Nanobody design against a CopG ribbon-helix-helix protein

The target is a ribbon-helix-helix protein CopG domain-containing protein: MTSDARFVIISGQESLSDLHEMLLDVDRHLKLSRFALVTLLRRYLEDHISAEGVVDLMEALEMNERVNVDTPRDVGINDVLFELANPEINGDLTKAKALSLIKTLSSKGDGG

The starting nanobody, numbered sequentially like the target, is: QVQLVESGGGSVQAGGSLRLSCAASGSDFSIMLMGWYRQAPGKQRELVAAILSDGSINYADFVKGRFTISRDNAKNTVYLQMNSLKPEDTAVYYCKASVFLRSGSGIRRAYWGQGTQVTVSS

Here is the predicted structure of the unmutated complex.
């Protein structure tokens, strides 16, 4: 766990407006995890947030240099951000896509 | 309908420079941001630099100090000045524009250019 003084973990339970406000704070560094992405996608599946709301948020997260996604051996949180932020080239967010991404994000298993 | 046309790609030796241009055309929109992404063969497209409508600039960590994004608002054109190029910068570079259609903040759309190849030889 880093010890940066302004480090904040995105839970995925925050309102969309709160998340956008957090991204405006230039002194704030944010941590985005697989769990937070799964949580956001579940809220979409449950119709608590719209596809457009997800796309707008993912674009904001992708473009903010203070968002830290430092799990390079994962499926790639950056890959999911790119997929969701850019529906014009990757296809629209649908419930089927959300389920597929949740399965991918949840299947980090190396029992080894 | 927004169209983006990239230009300025090419081949250079390591340490060289290139200047990419991306012009956005169409009507009935207001540009909220423009940005450059890149994609090397077999890799996912990644953000390089973005410039927002208010002039705020964000760079990916791997390019700070070497690349400069700038904007000509009169022509809805964004530029990427790429200096000190390295072989690992070899990729297709894509322009993205995020716009609000006609009514301002009601509908956001993003558009992509066709890409321009940058090749850096060692």
């Amino acid at each position: 766990m880093t010890s940066d003084a302004r480090f904040v973990i995105i839970s995925g339970q925050e309102s969309l407006s709160d998340l956008h406000e957090m991204l405006l704070d230039v002194d704030r560094h944010l941590k985005l995890s697989r769990f937070a992405l799964v949580t956001l996608l579940r809220r979409y599946l449950e119709d608590h947030i719209s596809a457009e709301g997800v796309v707008d948020l993912m674009e904001a997260l992708e473009m903010n240099e203070r968002v830290n996604v430092d799990t390079p051996r994962d499926v790639g949180i950056n890959d999911v951000l790119f997929e969701l932020a850019n529906p014009e080239i990757n296809g629209d967010l649908t419930k089927a896509k959300a389920l597929s991404l949740i399965k991918t994000l949840s299947s980090k298993g190396d029992g080894g | 309908q927004v169209q983006l046309v990239e230009s300025g790609g090419g081949s250079v030796q390591a340490g060289g420079s290139l200047r990419l241009s991306c012009a956005a055309s169409g009507s009935d929109f207001s540009i909220m941001l423009m940005g450059w992404y890149r994609q090397a063969p077999g890799k996912q497209r990644e953000l390089v630099a973005a410039i927002l409508s208010d002039g705020s600039i964000n760079y990916a960590d791997f390019v700070k100090g070497r690349f400069t994004i700038s904007r000509d608002n009169a022509k809805n054109t964004v530029y990427l000045q790429m200096n000190s190029l390295k072989p690992e910068d070899t990729a297709v570079y894509y322009c993205k524009a995020s716009v609000f259609l006609r009514s301002g903040s009601g509908i956001r759309r993003a558009y992509w250019g066709q890409g321009t190849q940058v090749t850096v030889s060692s």

The structures here are computed, so read every effect on binding as a prediction and not a measurement.

By the model's reckoning, the Ala110Arg mutant is a much stronger binder than the starting nanobody. Ala110, in CDR3, only grazes the target's Glu88. Arginine forms salt bridges with the target's Asp56, Glu59 and Glu88, packs against both glutamates and hydrogen-bonds to the backbone of Ala85. A long, positive side chain seems to suit this acidic patch, although the binder's Leu47 loses its packing on the target's Met63. This mutant becomes the parent.

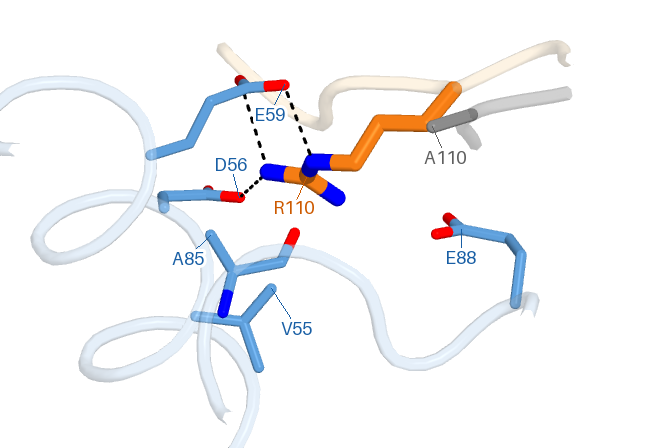
Ala110Arg near the target's Asp56, Glu59, Ala85 and Glu88, with the old side chain gray, the new one orange and target residues blue. Only one of the repeated predictions is pictured each time, with dashes for its possible hydrogen bonds; the text follows the consensus of the predictions, so the two can differ.

Gly35Glu+Ser56Lys+Asn58Arg probably brings a large loss in affinity. In the parent, CDR2's Asn58 hydrogen-bonds to the backbone of the target's Glu62 and packs against Met63, Asn64 and Glu65. The binder's Gly35 skims that methionine, and its Ser56 has no stable contact. The mutant cannot be placed reliably, so no single replacement can be blamed.

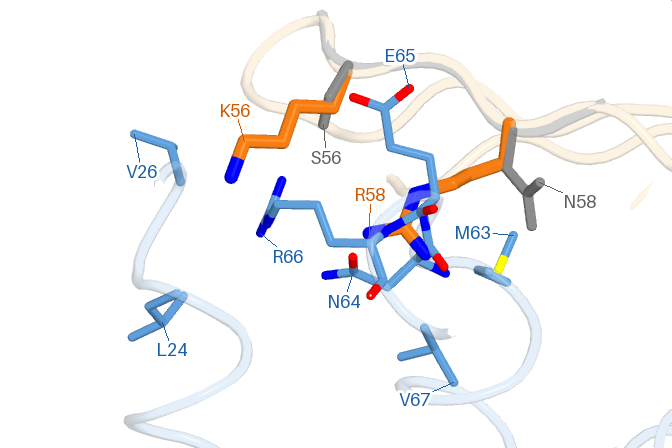
Asn58Arg and Ser56Lys, overlaid on the parent's pose, near the target's Met63, Asn64 and Glu65.

Predicted affinity after Leu52Ser+Ile107Phe+Arg108Glu is greatly reduced, with no dependable pose. The parent's Leu52 rests on the target's Met63, Ile107 brushes its Glu52, and Arg108 packs on its Asp56 and pairs with its Glu59. Reversing a charge beside these acids could cause repulsion, but the other replacements may also matter.

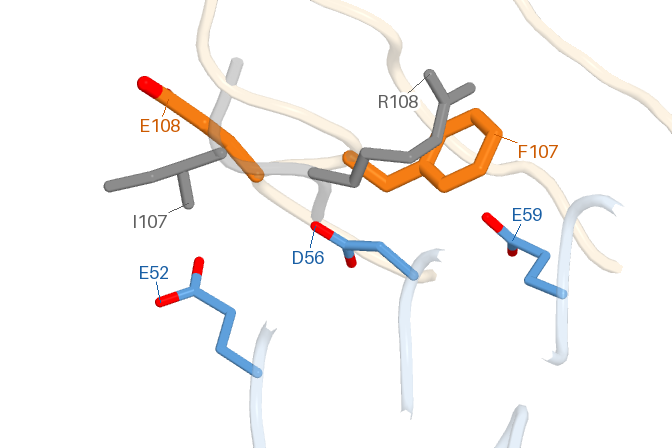
Arg108Glu and Ile107Phe, overlaid on the parent's pose, with the target's Glu52, Asp56 and Glu59.

With Leu33Arg+Gly55Asp+Gly106Ser, modelled binding deteriorates sharply relative to the parent. Leu33 in CDR1 lightly touches the target's Met63, Gly106 lightly touches its Asp56, and Gly55 has no lasting partner. No convincing pose emerges, and these faint contacts do not explain the loss.

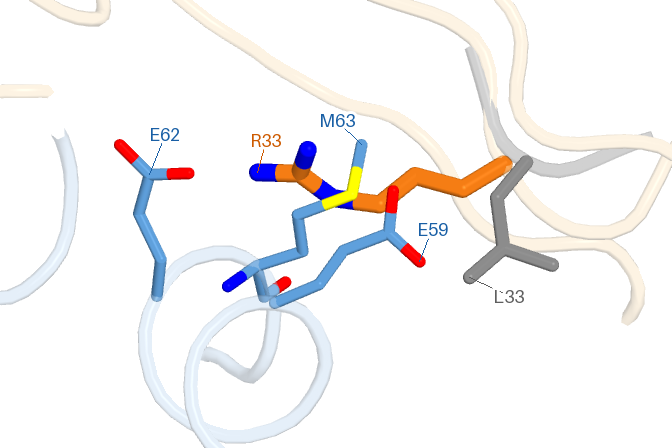
Leu33Arg, overlaid on the parent's pose, near the target's Glu59, Glu62 and Met63.

Computed binding of the target after Asn58Gly weakens. The hydrogen bond to the backbone of the target's Glu62 disappears, and packing along Met63 to Glu65 dwindles to a light touch. The binder's Trp112 also leaves the target's Phe82. New packing by the binder's Leu33, Tyr37 and Arg110 apparently does not compensate in this parent.

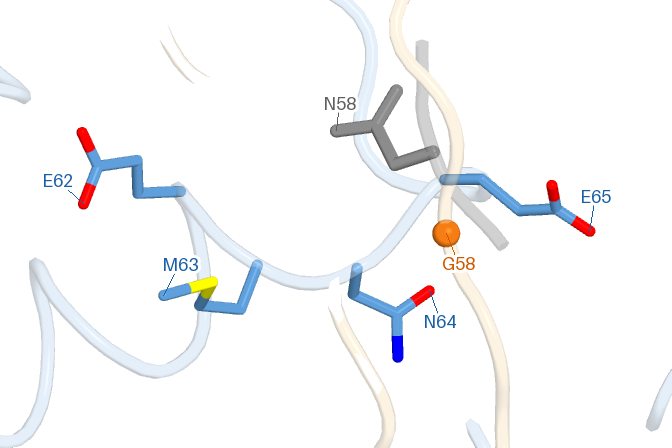
Asn58Gly beside the target's Glu62, Met63, Asn64 and Glu65.

Predicted binding by the Arg110Tyr mutant trails far behind that of the parent, and its pose is uncertain. Tyrosine is large and can hydrogen-bond, but it is neutral and cannot replace arginine's salt bridges to the target's Asp56, Glu59 and Glu88.

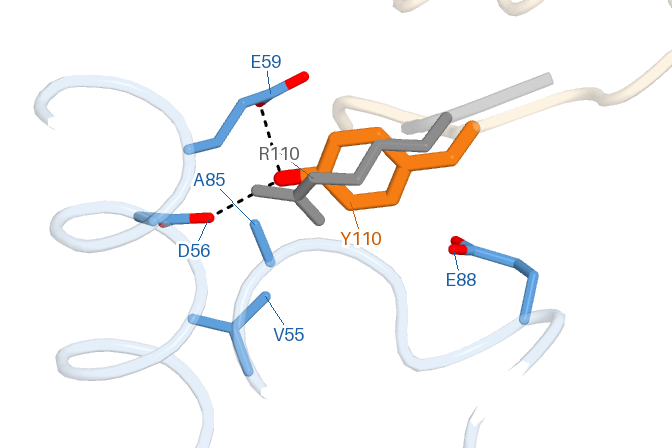
Arg110Tyr with the target's Asp56, Glu59 and Glu88.

The model rates Ala50Phe a much weaker binder than the parent. Ala50, in CDR2, sets its methyl group against the target's Met63. The mutant has no reliable pose, perhaps because this close fit leaves no room for a ring.

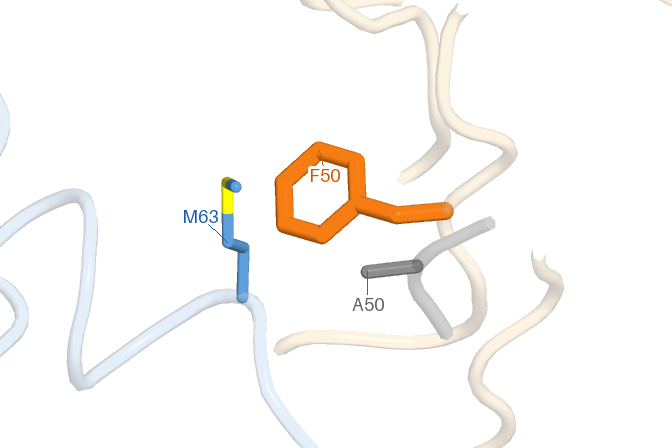
Ala50Phe beside the target's Met63.

The likely result of Phe100Ile+Gly104Ser+Arg110Ala is a large loss in affinity. Binder positions 100 and 104 have no stable contact before or after. Ala110 gives up the salt bridges and merely grazes the target's Glu88, while the binder's Trp112 trades packing on Phe82 for Glu88. Since this undoes the first replacement, losing arginine is the likeliest cause.

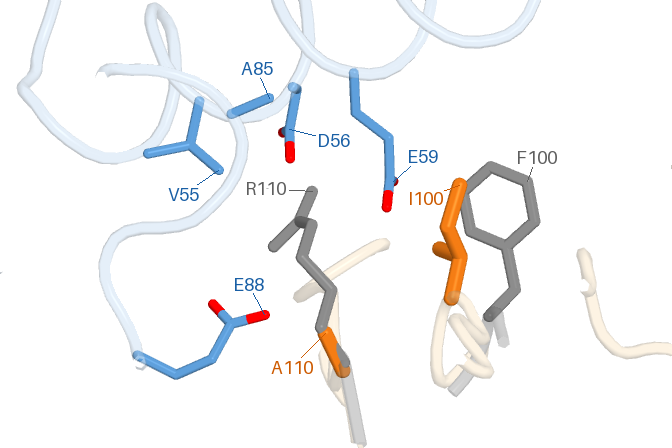
Arg110Ala and Phe100Ile, with the target's Asp56, Glu59 and Glu88.

Expected affinity after Asn58Lys+Lys96Arg+Arg110Met is much lower, and the nanobody docks differently. In the parent, CDR3's Lys96 pairs with the target's Glu59 and hydrogen-bonds to Asn86; Arg96 engages Glu62 instead. Met110 leaves the acidic patch for the target's Met63 to Glu65, where Asn58 used to lie. Lys58 moves to the target's Phe82, Ile89 and Glu83. New contacts need not add up to a better interface.

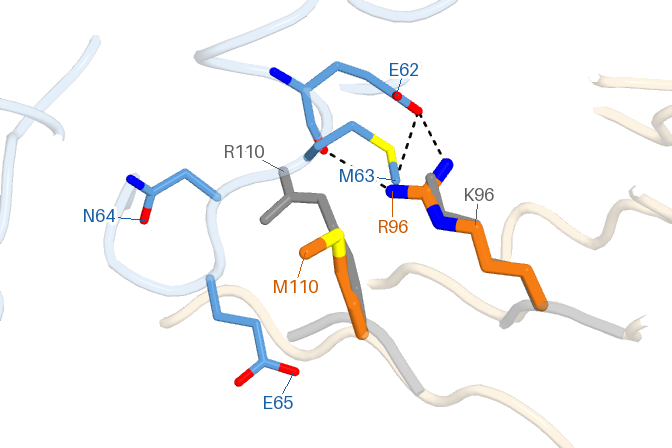
Arg110Met and Lys96Arg, with the parent overlaid on the new pose, near the target's Glu62 to Glu65.

For Ser56Val, predicted binding falls steeply relative to the parent. Neither side chain holds a steady contact from this CDR2 position, though the binder's Leu47 stops packing on the target's Glu62. The contacts do not account for so large an effect.

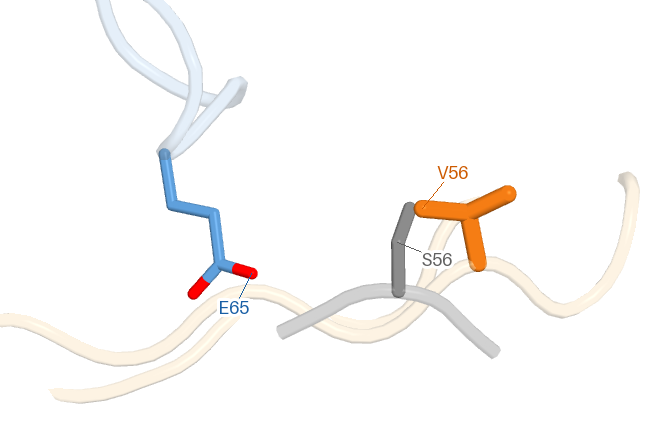
Ser56Val with the target's Glu65.

Modelled binding after Met34Val+Gly104Ser+Arg110Met deteriorates greatly, leaving no trustworthy pose. The parent's Met34 only skims the target's Met63, and Gly104 has no steady partner. Methionine at binder position 110 offers length without charge, so the missing salt bridges are a plausible cause, though not an isolated one.

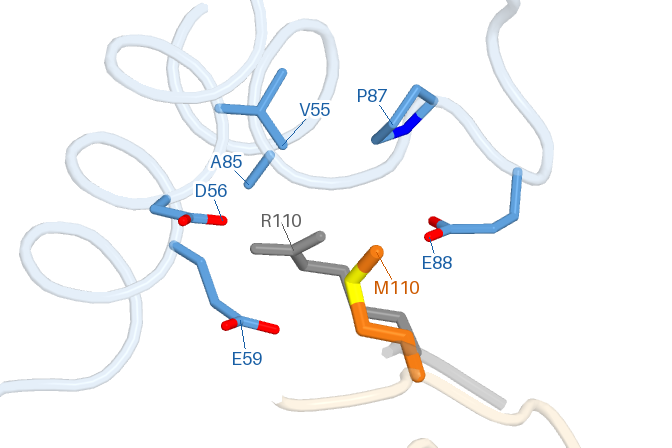
Arg110Met, overlaid on the parent's pose, near the target's Asp56, Glu59 and Glu88.

Computed binding by Arg110Ile falls far short of the parent's, and no pose is well supported. A branched hydrocarbon offers nothing to the target carboxylates that pair with arginine.

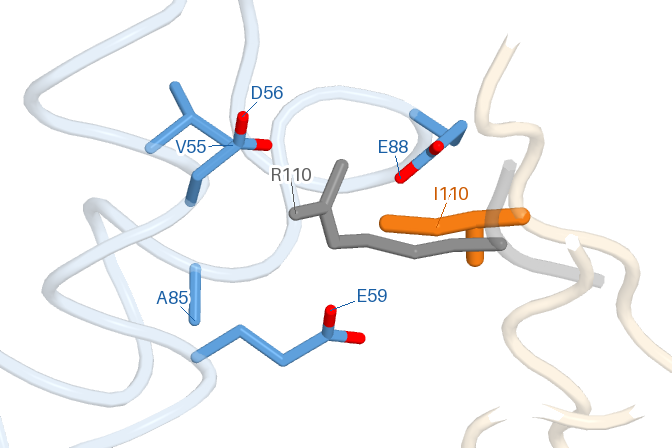
Arg110Ile with the target's Asp56, Glu59 and Glu88.

According to the model, Met34Asp+Gly35Pro+Arg110Asn is a far weaker binder than the parent and has no settled pose. The original Met34 and Gly35 just brush the target's Met63. Aspartate and proline there might disturb the nanobody's fold, while Asn110 removes the charge facing the acidic patch. These effects cannot be separated.

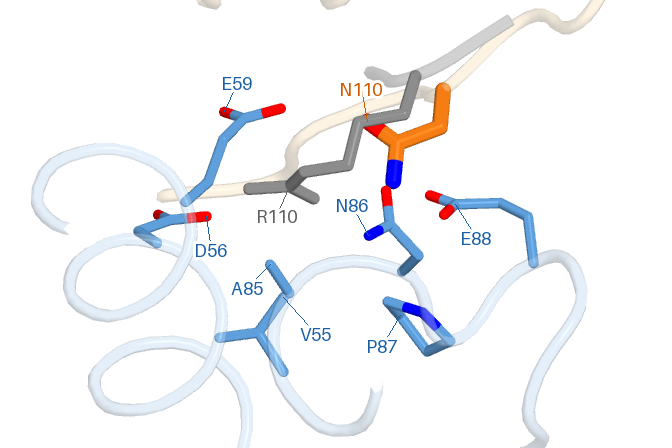
Arg110Asn, overlaid on the parent's pose, near the target's Asp56, Glu59, Ala85 and Glu88.

Leu33Asn+Asn58Gly+Tyr59Lys probably brings a gain in affinity. Asn33, like leucine, only grazes the target's Met63. Gly58 exchanges asparagine's contacts for a backbone-to-backbone hydrogen bond with the target's Glu65. Where Tyr59 had no steady contact, Lys59 packs on the target's Met63 and bonds to it backbone to backbone. The binder's Lys96 now packs on that methionine too. Gly58 alone was unfavorable, so the replacements appear to cooperate, perhaps by letting CDR2 lie closer. This mutant becomes the parent.

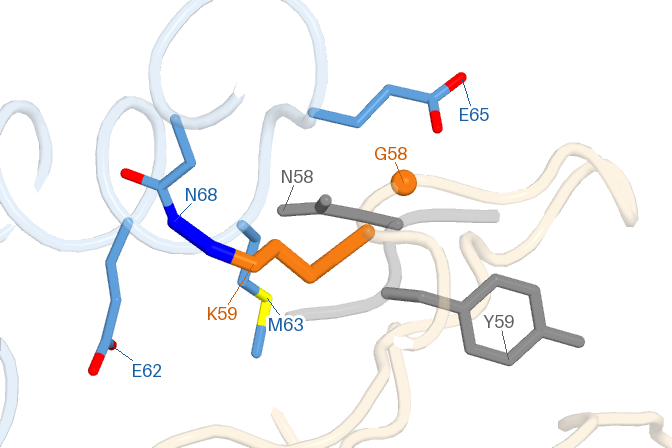
Asn58Gly and Tyr59Lys, with the previous parent overlaid on the new pose, near the target's Glu62, Met63 and Glu65.

Predicted affinity after Arg110Asn is greatly reduced from the new parent's. Asparagine hydrogen-bonds to the target's Glu88 and the backbone of Ala85, but arginine's salt bridges are gone. The binder's Arg108 gains a salt bridge with the target's Asp56, and Trp112 a hydrogen bond to Glu88. Even so, neutral polarity seems a poor substitute for charge here.

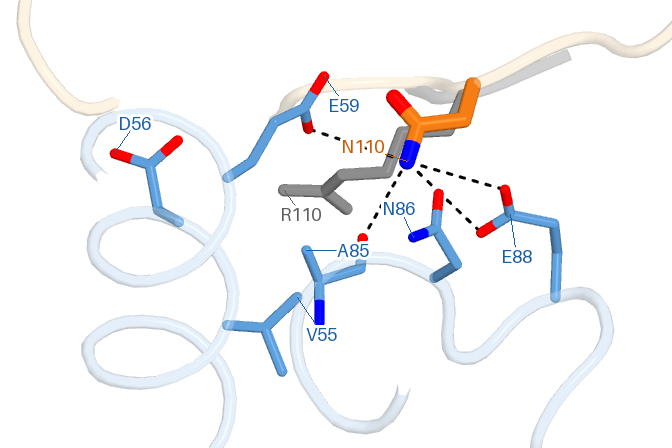
Arg110Asn with the target's Asp56, Glu59, Ala85 and Glu88.

With Gly58Asn, modelled binding declines relative to the parent. Asparagine regains its contacts along the target's Glu62 to Glu65, and the binder's Asn33 packs on Met63. However, the backbone pairing at binder positions 58 and 59 is lost, as is Lys96's packing on the target's Met63. Glycine therefore appears to help alongside Asn33 and Lys59, although it hurt without them.

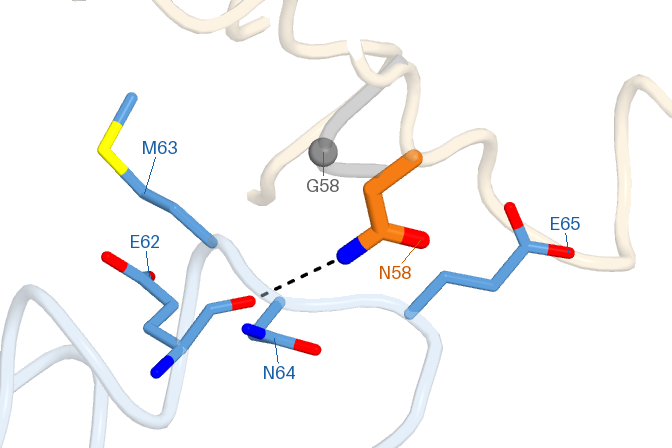
Gly58Asn, with the parent overlaid on the new pose, beside the target's Glu62 to Glu65.

Computed binding after Arg110Tyr worsens greatly in this parent too, again without a reliable pose. The revised CDR2 apparently cannot make up for losing the salt bridges to the target's Asp56, Glu59 and Glu88.

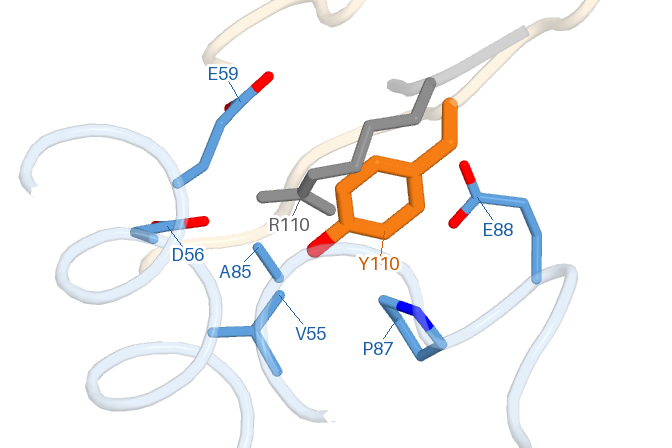
Arg110Tyr near the target's Asp56, Glu59, Ala85 and Glu88.

Expected binding by Ala50Pro lags far behind the parent's. Proline still packs on the target's Met63, but the binder's Lys59 loses its backbone bond to that residue and Lys96 its packing. Proline's rigid ring may distort the start of CDR2; like phenylalanine, it may also fit less well than a methyl group.

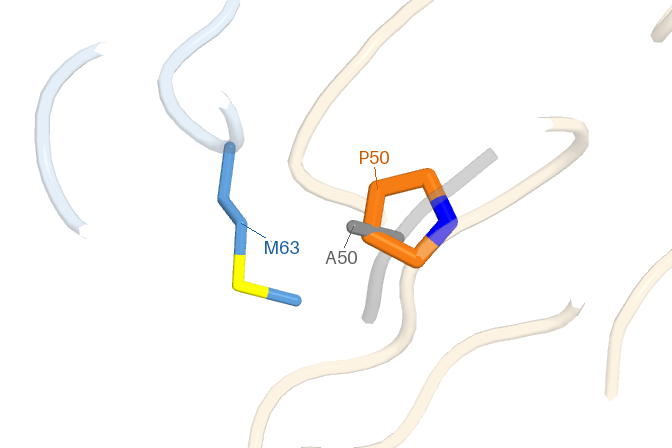
Ala50Pro beside the target's Met63.

By the model's estimate, Lys96Arg+Arg108Lys+Arg110Gln is a weaker binder than the parent, in a different pose. Arg96 and Lys108 form salt bridges with the target's Glu62, whereas their predecessors paired with Glu59. Arg96 keeps the hydrogen bond to the target's Asn86, but Gln110 only brushes Glu62 and Asn86. The lost hold on the acidic patch may explain the decline, though no replacement is isolated.

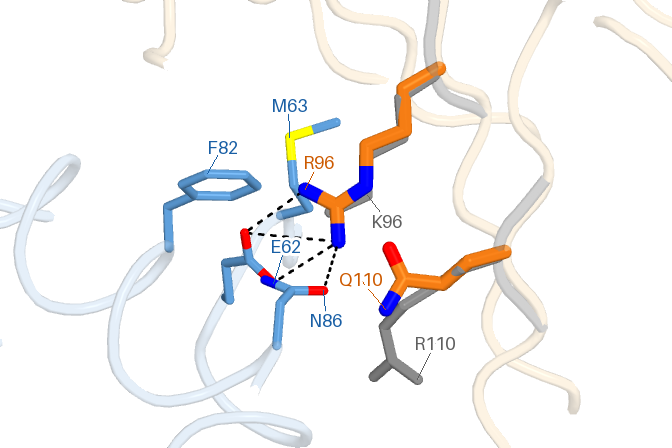
Lys96Arg and Arg110Gln, with the parent overlaid on the new pose, near the target's Glu62, Met63, Phe82 and Asn86.

The best design overall carries Leu33Asn+Asn58Gly+Tyr59Lys+Ala110Arg. It is predicted to bind far better than the starting nanobody, with moderate confidence in its interface.

Its sequence is: QVQLVESGGGSVQAGGSLRLSCAASGSDFSIMNMGWYRQAPGKQRELVAAILSDGSIGKADFVKGRFTISRDNAKNTVYLQMNSLKPEDTAVYYCKASVFLRSGSGIRRRYWGQGTQVTVSS

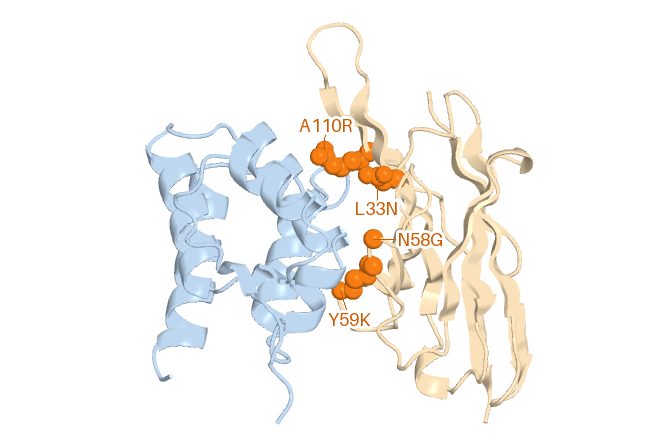
The final complex, with the target pale blue, the binder pale orange and side chains that differ from the start as orange spheres.

The predictions favor, above all, positive charge in CDR3 facing the target's Asp56, Glu59 and Glu88. Arg110 reaches across this patch, while the binder's Lys96, Ser98 and Arg108 converge on the target's Glu59. Every mutant that puts a neutral residue in place of Arg110 fares worse.

Around the target's Met63 and Glu65, they favor a close fit: a small Ala50, and Gly58 with Lys59 pairing backbone to backbone, in a design that also carries Asn33. The nanobody's framework completes the modelled interface, with Tyr37 and Leu47 against the target's Glu62, and Tyr37, Arg45 and Trp112 covering its hydrophobic Phe82 and Ile89 between them. These framework positions were never varied, so their preferences remain untested.

In the binder, the predictions argue against losing the charge at 110, placing phenylalanine or proline at 50, using valine at 56, and introducing Gly58 without its accompanying replacements.